The starting design was a 71-residue helical minibinder directed at a DUF4189 domain-containing protein from Neisseria.

Target sequence: MPIPFLRARMKILPALFVSVLIPAAAASDTFGYLAFWENPDRPEVVTVTKTTQEDADELAAKVELDAFCRAQDAKLDAGGKVRTGCQNVTALRNSCAAAAWPGARGLLKHNNVVVAGNMKFAPVAEEALAKCRLKYGEDADCQIETVFCTSSSAYGGGQPKAD

Starting design: MSLKEEMEEAREAYPEYRELSEKISEIINDVALAGGPGSDEALEILKELREEVKKIKRILLKDFQEKVAEL

Predicted starting complex, target first:
């Protein structure tokens, strides 16, 4: 569905604020996490890939990851011990990550997934595939599980629209 | 539709499919944990759905990369 007309009509701030030298509010640092959750008591269930919301500050990204891990970990069998299924956690700042896994070797697991990071969106998937093939060989049928960028604008091919 | 507009549309949709595939995996695990009558059939349907969403996700990523390379 095309949405070429969906434009945010921003309310123009009163001109009085323009008289102050406000530094352009350039994109603040954005943070995020990529993680993989598994139930260690039930290896037959699927691995859950988790990415956090784009455009988060450091606290918001960490709160989101911690809330997810706590909620999933509550599903683990009771045993009296503190355990987490969240594995292979990658912290991101102003960057993108891609995860690949060797599809010919079976299902994605926390211990077969390969993560690559890059400041830019465009190369990161191929970097993850290359890293996966280097680790597992060309016959591993490496596939992309996900790509995630901390900034929503990083997915764009051009500059974000200014308001 | 221009190439720039196509890229913008694909980028707007991609995060939604990424999040959807993550949620489907959570639901699969919830159904597997609960068990009961019909759970095996539900799991097969959910796993097929998850794979279809992942295919769409990969297509969106690939289409964008190909269009950027044309610039």
């Amino acid at each position: 569905m095309p949405i070429p007309f969906l434009r945010a009509r921003m309310k123009i701030l009163p001109a009085l604020f323009v008289s102050v030298l406000i530094p352009a509010a350039a994109a603040s640092d954005t943070f995020g996490y990529l993680a993989f959750w598994e139930n260690p008591d039930r290896p037959e269930v699927v691995t859950v890939t988790k990415t956090t919301q784009e455009d988060a500050d450091e606290l918001a990204a960490k709160v989101e990851l911690d809330a997810f891990c706590r909620a999933q970990d509550a599903k683990l069998d009771a045993g009296g011990k503190v355990r987490t299924g969240c594995q292979n956690v990658t912290a991101l700042r102003n960057s993108c990550a891609a995860a690949a896994w060797p599809g010919a070797r079976g299902l994605l697991k926390h211990n077969n997934v390969v993560v690559a990071g890059n400041m830019k969106f465009a190369p990161v998937a191929e970097e993850a595939l290359a890293k996966c093939r280097l680790k597992y060989g060309e016959d591993a049928d490496c596939q992309i599980e996900t790509v995630f960028c901390t900034s929503s604008s990083a997915y764009g091919g051009g500059q974000p629209k200014a308001d | 539709m221009s190439l720039k507009e196509e890229m913008e549309e694909a980028r707007e949709a991609y995060p939604e499919y990424r999040e959807l595939s993550e949620k489907i995996s959570e639901i699969i695990n919830d159904v597997a944990l609960a068990g009961g009558p019909g759970s095996d059939e539900a799991l097969e349907i959910l796993k097929e759905l998850r794979e279809e969403v992942k295919k769409i996700k990969r297509i969106l990523l690939k289409d964008f990369q190909e269009k950027v390379a044309e610039l």

All structures and binding effects described here were computed, and none was measured.

The binder's first helix lay along the target segment from Val45 to Thr51. Binder Glu22 and Asn29 hydrogen-bonded to the backbones of target Thr51 and Val46, respectively, while binder Arg11, Tyr14 and Pro15 gathered around target Tyr155. From the second helix, Lys54 formed a salt bridge with target Glu145, and Leu61 and Phe64 rested against target Phe121.

## Candidate 1: R11V and Q65W

With R11V in the first helix and Q65W in the second, the design ranked far lower than the start. Arg11 had lain against target Tyr155 and Gly156, and Gln65 had hydrogen-bonded to the backbone of target Ala122. The variant could not be placed reliably, so its contacts were unknown, and neither mutation could be blamed alone.

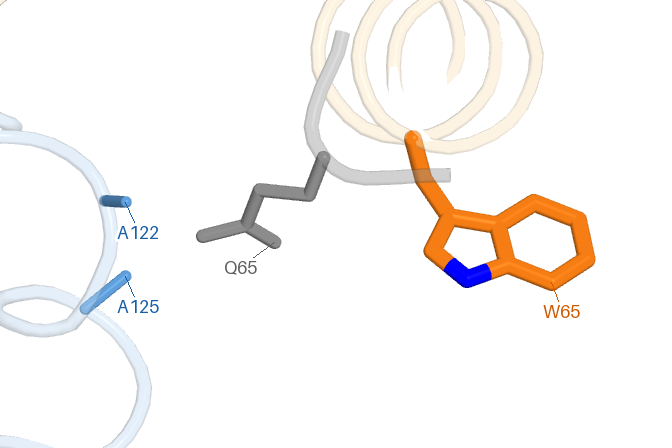
Q65W near target Ala122 and Ala125, with the variant overlaid on the earlier pose, the old side chain gray, the new one orange and target residues blue. These views use one predicted model apiece and draw its polar contacts as dashes; the text follows the consensus of the predictions, so the two can differ.

## Candidate 2: R11Y

R11Y alone was predicted to impair binding severely. Again, no dependable binding geometry emerged. Arginine's long, flexible, charged side chain may fit beside target Tyr155 and Gly156 in a way that neither a rigid ring nor the earlier short valine could match.

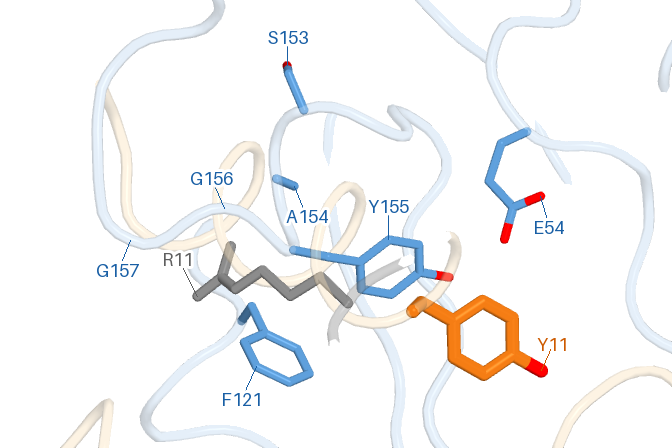
R11Y overlaid on the earlier pose, near target Glu54, Phe121, Tyr155 and Gly156.

## Candidate 3: E9D

E9D left predicted affinity about the same. Neither acid at this first-helix position made lasting contact with the target, which probably explains why shortening it mattered little. Binder Arg58 gained a hydrogen bond to the backbone of target Ile144 without evident benefit, and the start remained the baseline.

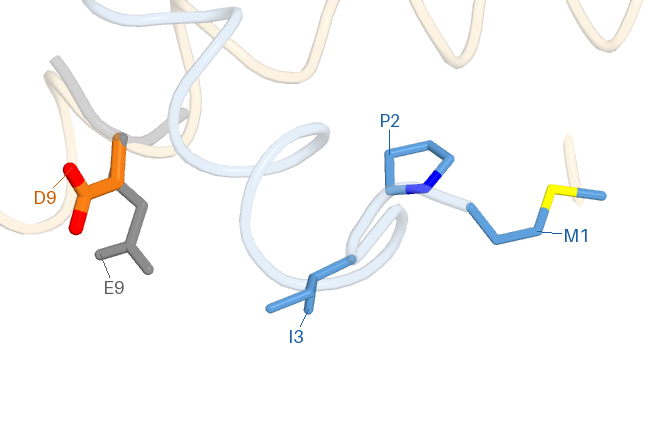
E9D with target Met1, Pro2 and Ile3.

## Candidate 4: E26I

Predicted affinity rose with E26I. In the first helix, Glu26 had leaned on target Val48 and Gln72 and hydrogen-bonded to the latter. Isoleucine gave up that bond, kept both neighbors and also reached target Phe68. A branched hydrocarbon plausibly suits this largely nonpolar patch better than a carboxylate, which is costly to remove from water. Elsewhere, binder Arg50 met target Val46, and binder Gln65 lost its bond to target Ala122. E26I was carried forward.

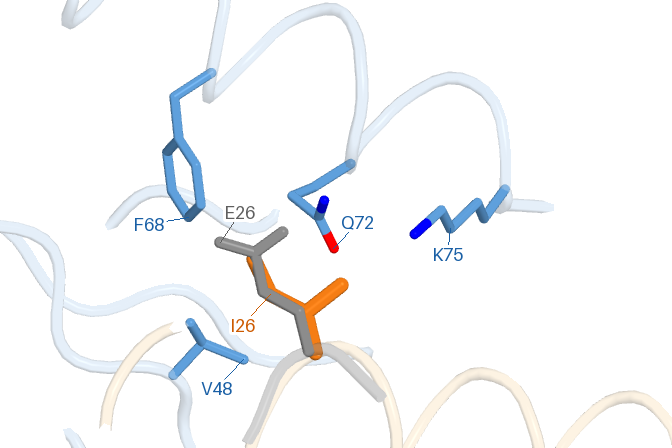
E26I among target Val48, Phe68, Gln72 and Lys75.

## Candidate 5: F64L

Adding F64L gave a design expected to be a stronger binder. In the baseline, Phe64 on the second helix touched target Phe121, Tyr155 and Gly156, whereas leucine retained only Phe121. However, binder Val68 now reached target Phe121 and Gly156, and binder Pro15 met target Glu54. The smaller hydrophobic side chain may have let neighboring residues settle closer. The baseline now held E26I and F64L.

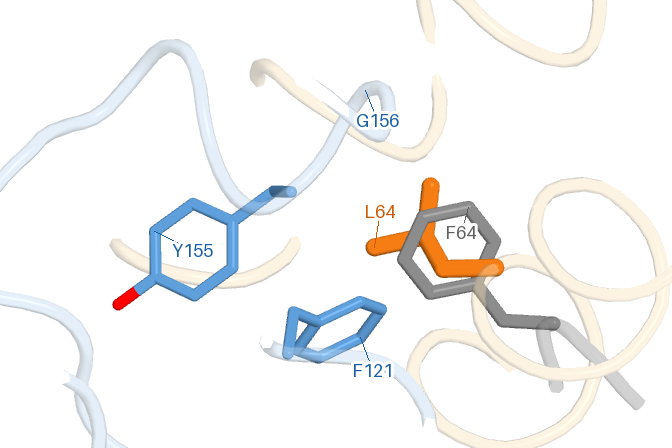
F64L beside target Phe121, Tyr155 and Gly156.

## Candidate 6: N29V and L71A

N29V together with L71A ranked far below the baseline. Asn29 had touched target Val45 and bonded to the backbone of Val46, which a valine side chain cannot do. The binder shifted, leaving Val29 just grazing target Glu126 and Leu129, and binder Tyr14 and Pro15 came away from target Tyr155. At the binder's C-terminus, alanine lost leucine's faint contact with target Gly156. This pairing could not separate the two effects.

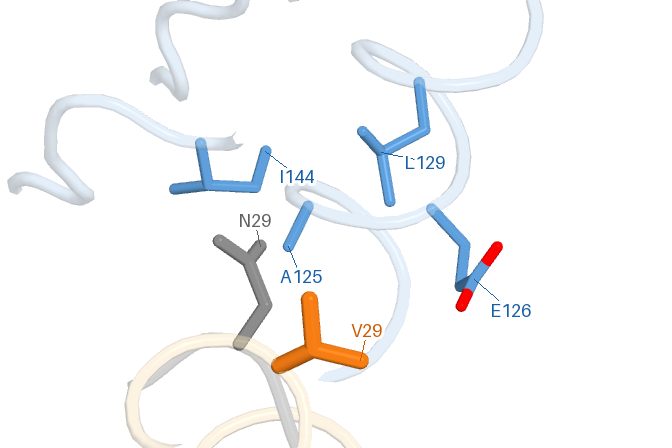
N29V near target Ala125, Glu126, Leu129 and Ile144, with the old binder overlaid on the new pose.

## Candidate 7: M1Q and Q65V

When M1Q was combined with Q65V, predicted affinity fell steeply. The binder's first residue had no stable partner in either form, while position 65 lost its contact with target Phe121. The binder also moved, separating its Val68 from target Gly156. Valine's shorter reach and poorer fit to a helix offer a possible explanation, but Q65V was not tested alone.

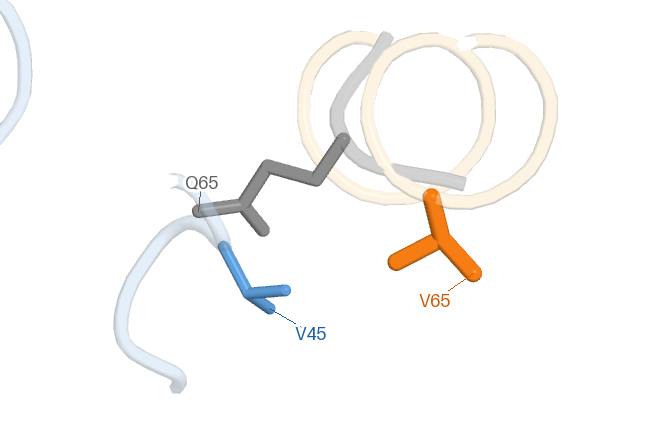
Q65V near target Val45, with the old binder overlaid on the new pose.

## Candidate 8: N29V

On its own, N29V yielded a design expected to be a much weaker binder. Valine nestled against target Trp37 and Val45, but the hydrogen bond to the Val46 backbone was gone, and binder Glu22 no longer fitted snugly against target Thr51. Nonpolar contact apparently could not replace the asparagine amide's bond. N29V was thus sufficient for a large predicted loss without L71A.

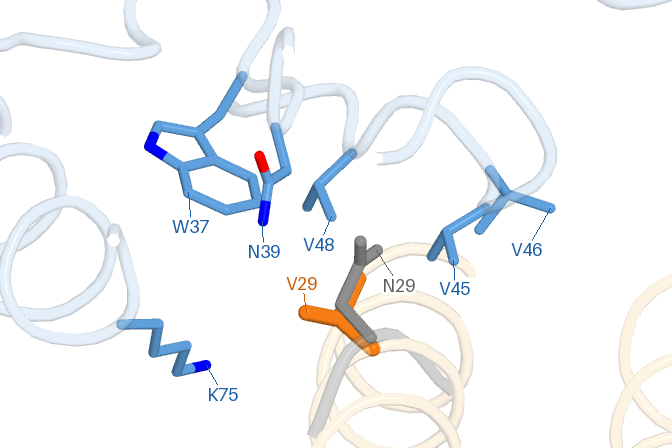
N29V among target Trp37, Asn39, Val45, Val46, Val48 and Lys75.

## Candidate 9: R50W

R50W ranked about level with the baseline and was not kept. Tryptophan, like arginine, reached from the second helix to target Val46, suggesting that this contact needs no charge. The salt bridge between binder Lys54 and target Glu145 disappeared, as did the contact between binder Pro15 and target Glu54, at no clear net cost.

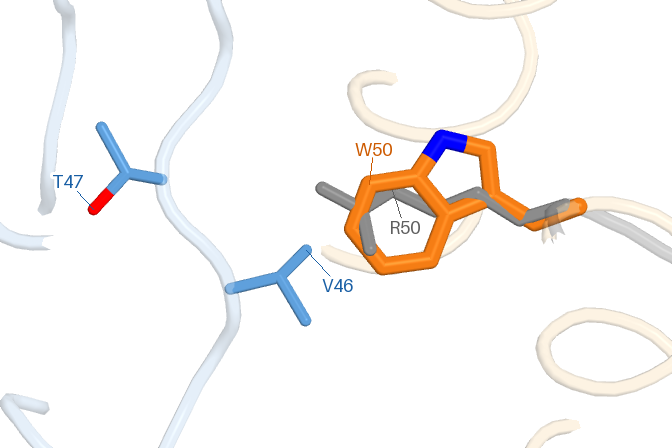
R50W beside target Val46 and Thr47.

## Candidate 10: Y17R and I28S

The first-helix pair Y17R and I28S was predicted to impair binding greatly. Position 17 had no persistent target contact before or after. Ile28 had covered target Val46, which the small, polar serine only brushed. Binder Ile26 also lost target Gln72, and binder Val68 lost target Phe121, although binder Gln65 gained backbone hydrogen bonds. Uncovering Val46 was a plausible cause, but the new arginine could have contributed.

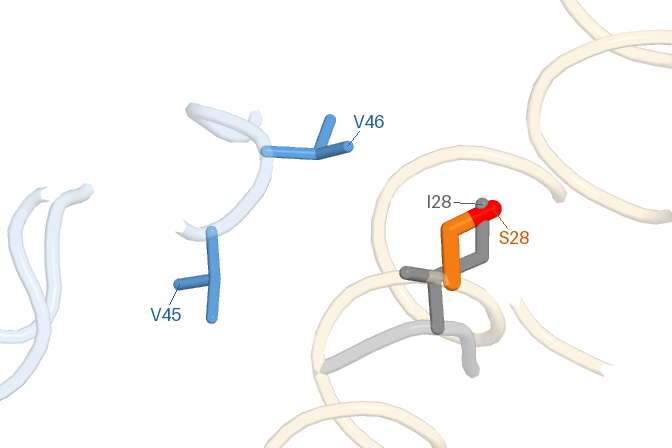
I28S beside target Val45 and Val46.

## Candidate 11: Y17F

Y17F made no appreciable difference to predicted affinity, and the baseline stood. Neither ring engaged the target consistently, though binder Leu64 picked up target Tyr155. The hydroxyl appeared dispensable, which left open whether this position could tolerate the earlier arginine.

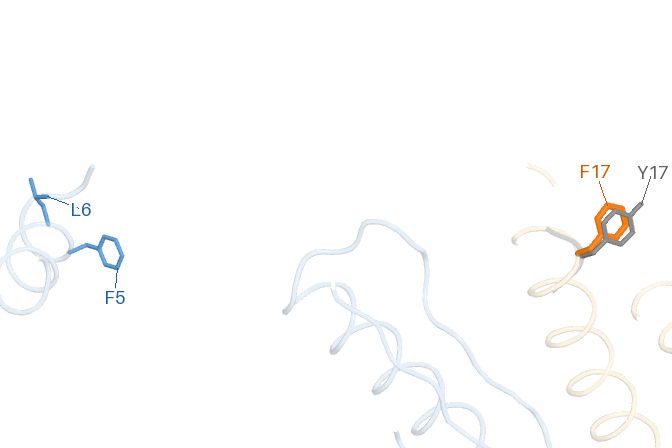
Y17F with target Phe5 and Leu6.

## Candidate 12: E22N and S25Y

With E22N and S25Y, predicted affinity dropped sharply. In the middle of the first helix, Glu22 had stretched along target Thr49, Lys50 and Thr51, bonding to both the backbone and side chain of Thr51, while Ser25 sat against target Val48. The variant had no trustworthy placement. Asparagine may have been too short to preserve the bonds, or tyrosine too bulky for serine's space.

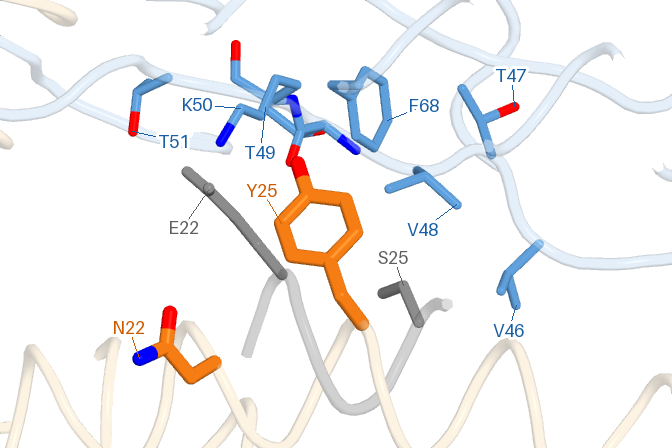
E22N and S25Y overlaid on the earlier pose, along target Val46 to Thr51 and near Phe68.

## Candidate 13: E12K and A32F

The candidate carrying E12K and A32F ranked far lower than the baseline. Both first-helix positions had been marginal contacts, Glu12 with target Met10 and Ala32 with target Arg42 and Val45. No reliable complex was obtained, so new contacts could not explain the result. Crowding by phenylalanine and the charge reversal both remained possible causes.

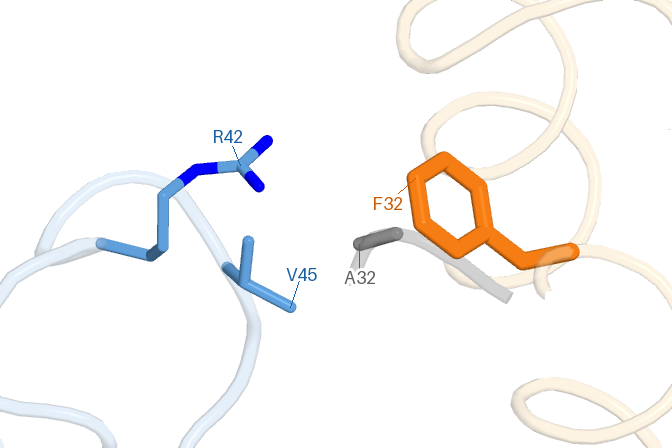
A32F overlaid on the earlier pose, beside target Arg42 and Val45.

## Candidate 14: M7I and P15N

M7I and P15N together were predicted to improve binding. Met7 had touched target Gly156, whereas isoleucine lay against Tyr155 and Gly157. Asn15 exchanged proline's contacts with target Glu54 and Tyr155 for a hydrogen bond to Glu54. That target residue also switched its salt bridge from binder Arg18 to Arg11, and binder Arg50 bonded to the backbone of target Thr47.

Removing a proline may have steadied the first helix as well as supplying a hydrogen-bond donor, but neither mutation was isolated. Both joined the baseline.

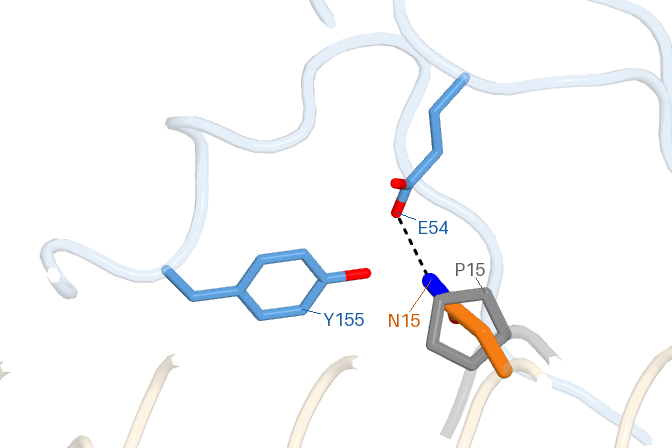
P15N beside target Glu54 and Tyr155.

## Candidate 15: L33F

L33F was expected to bind about as well as the new baseline and was not adopted. Leucine and phenylalanine both rested against target Lys75 from the far end of the first helix, so the larger ring found no additional partner.

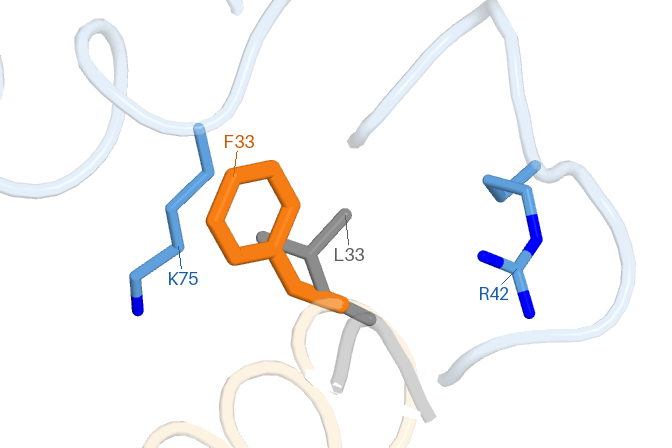
L33F near target Arg42 and Lys75.

## Candidate 16: Y14K and K54A

Y14K with K54A left the ranking essentially unchanged, and neither was retained. Lys14 preserved tyrosine's hydrogen bond to the backbone of target Val147 and also lay against that residue. Ala54 lost the salt bridge to target Glu145, but binder Lys57 formed one instead. Binder Glu22 lost some packing and its bond to the target Thr51 backbone while gaining a salt bridge to target Lys50. These exchanges may have offset one another.

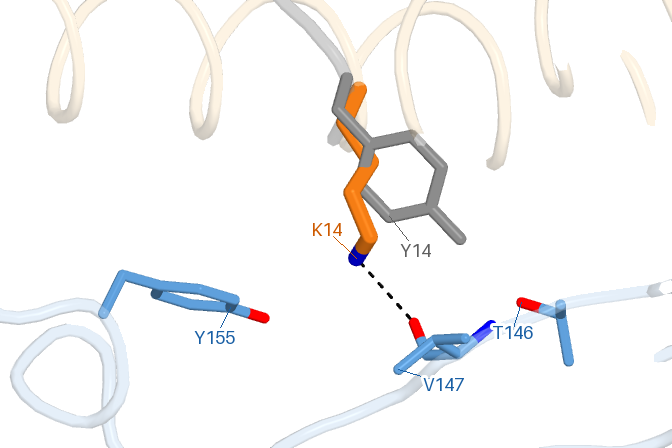
Y14K near target Thr146, Val147 and Tyr155.

## The resulting design

The best design was candidate 14, carrying M7I, P15N, E26I and F64L. It ranked far higher than the start, and its interface was predicted with confidence.

Final sequence: MSLKEEIEEAREAYNEYRELSEKISIIINDVALAGGPGSDEALEILKELREEVKKIKRILLKDLQEKVAEL

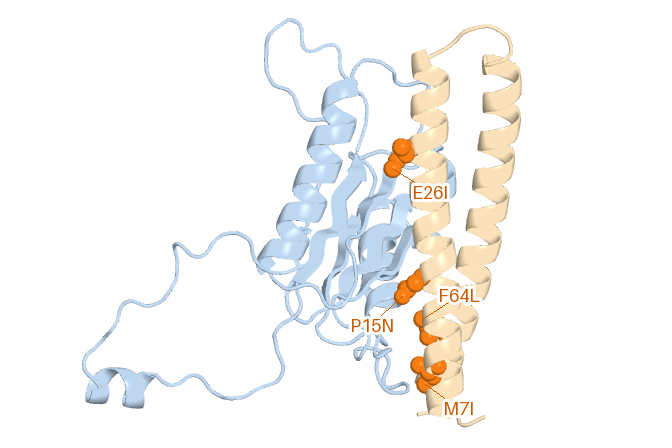
The whole final complex, with the target pale blue, the binder pale orange and the side chains that differ from the start as orange spheres.

## What this target wants from a binder

The predictions favored a helix that combined hydrogen bonds with nonpolar cover along target Val45 to Thr51. Binder Asn29, bonded to the target Val46 backbone, had the clearest support among the hydrogen-bonding residues, with Glu22 at target Thr51 supported less directly. Between them, the favored arrangement placed hydrophobic Ile26 against target Val48 and Phe68, Ile28 over target Val46, and a small residue at binder position 25.

Around target Phe121 and Tyr155, the best design used aliphatic side chains at binder positions 7, 61, 64 and 68, with leucine preferred to phenylalanine at 64. Binder Arg11 and Asn15 supplied a positive charge and a hydrogen-bond donor to target Glu54, and a second-helix lysine paired with target Glu145.

The predictions argued against valine at binder position 29 and tyrosine at 11. Shrinking position 22 or 28, enlarging 25 or 32, and replacing Gln65 also warrant caution, although that evidence came only from paired mutations. Conservative changes at 9 and 17 and aromatic rings at 33 and 50 were tolerated but brought no predicted gain.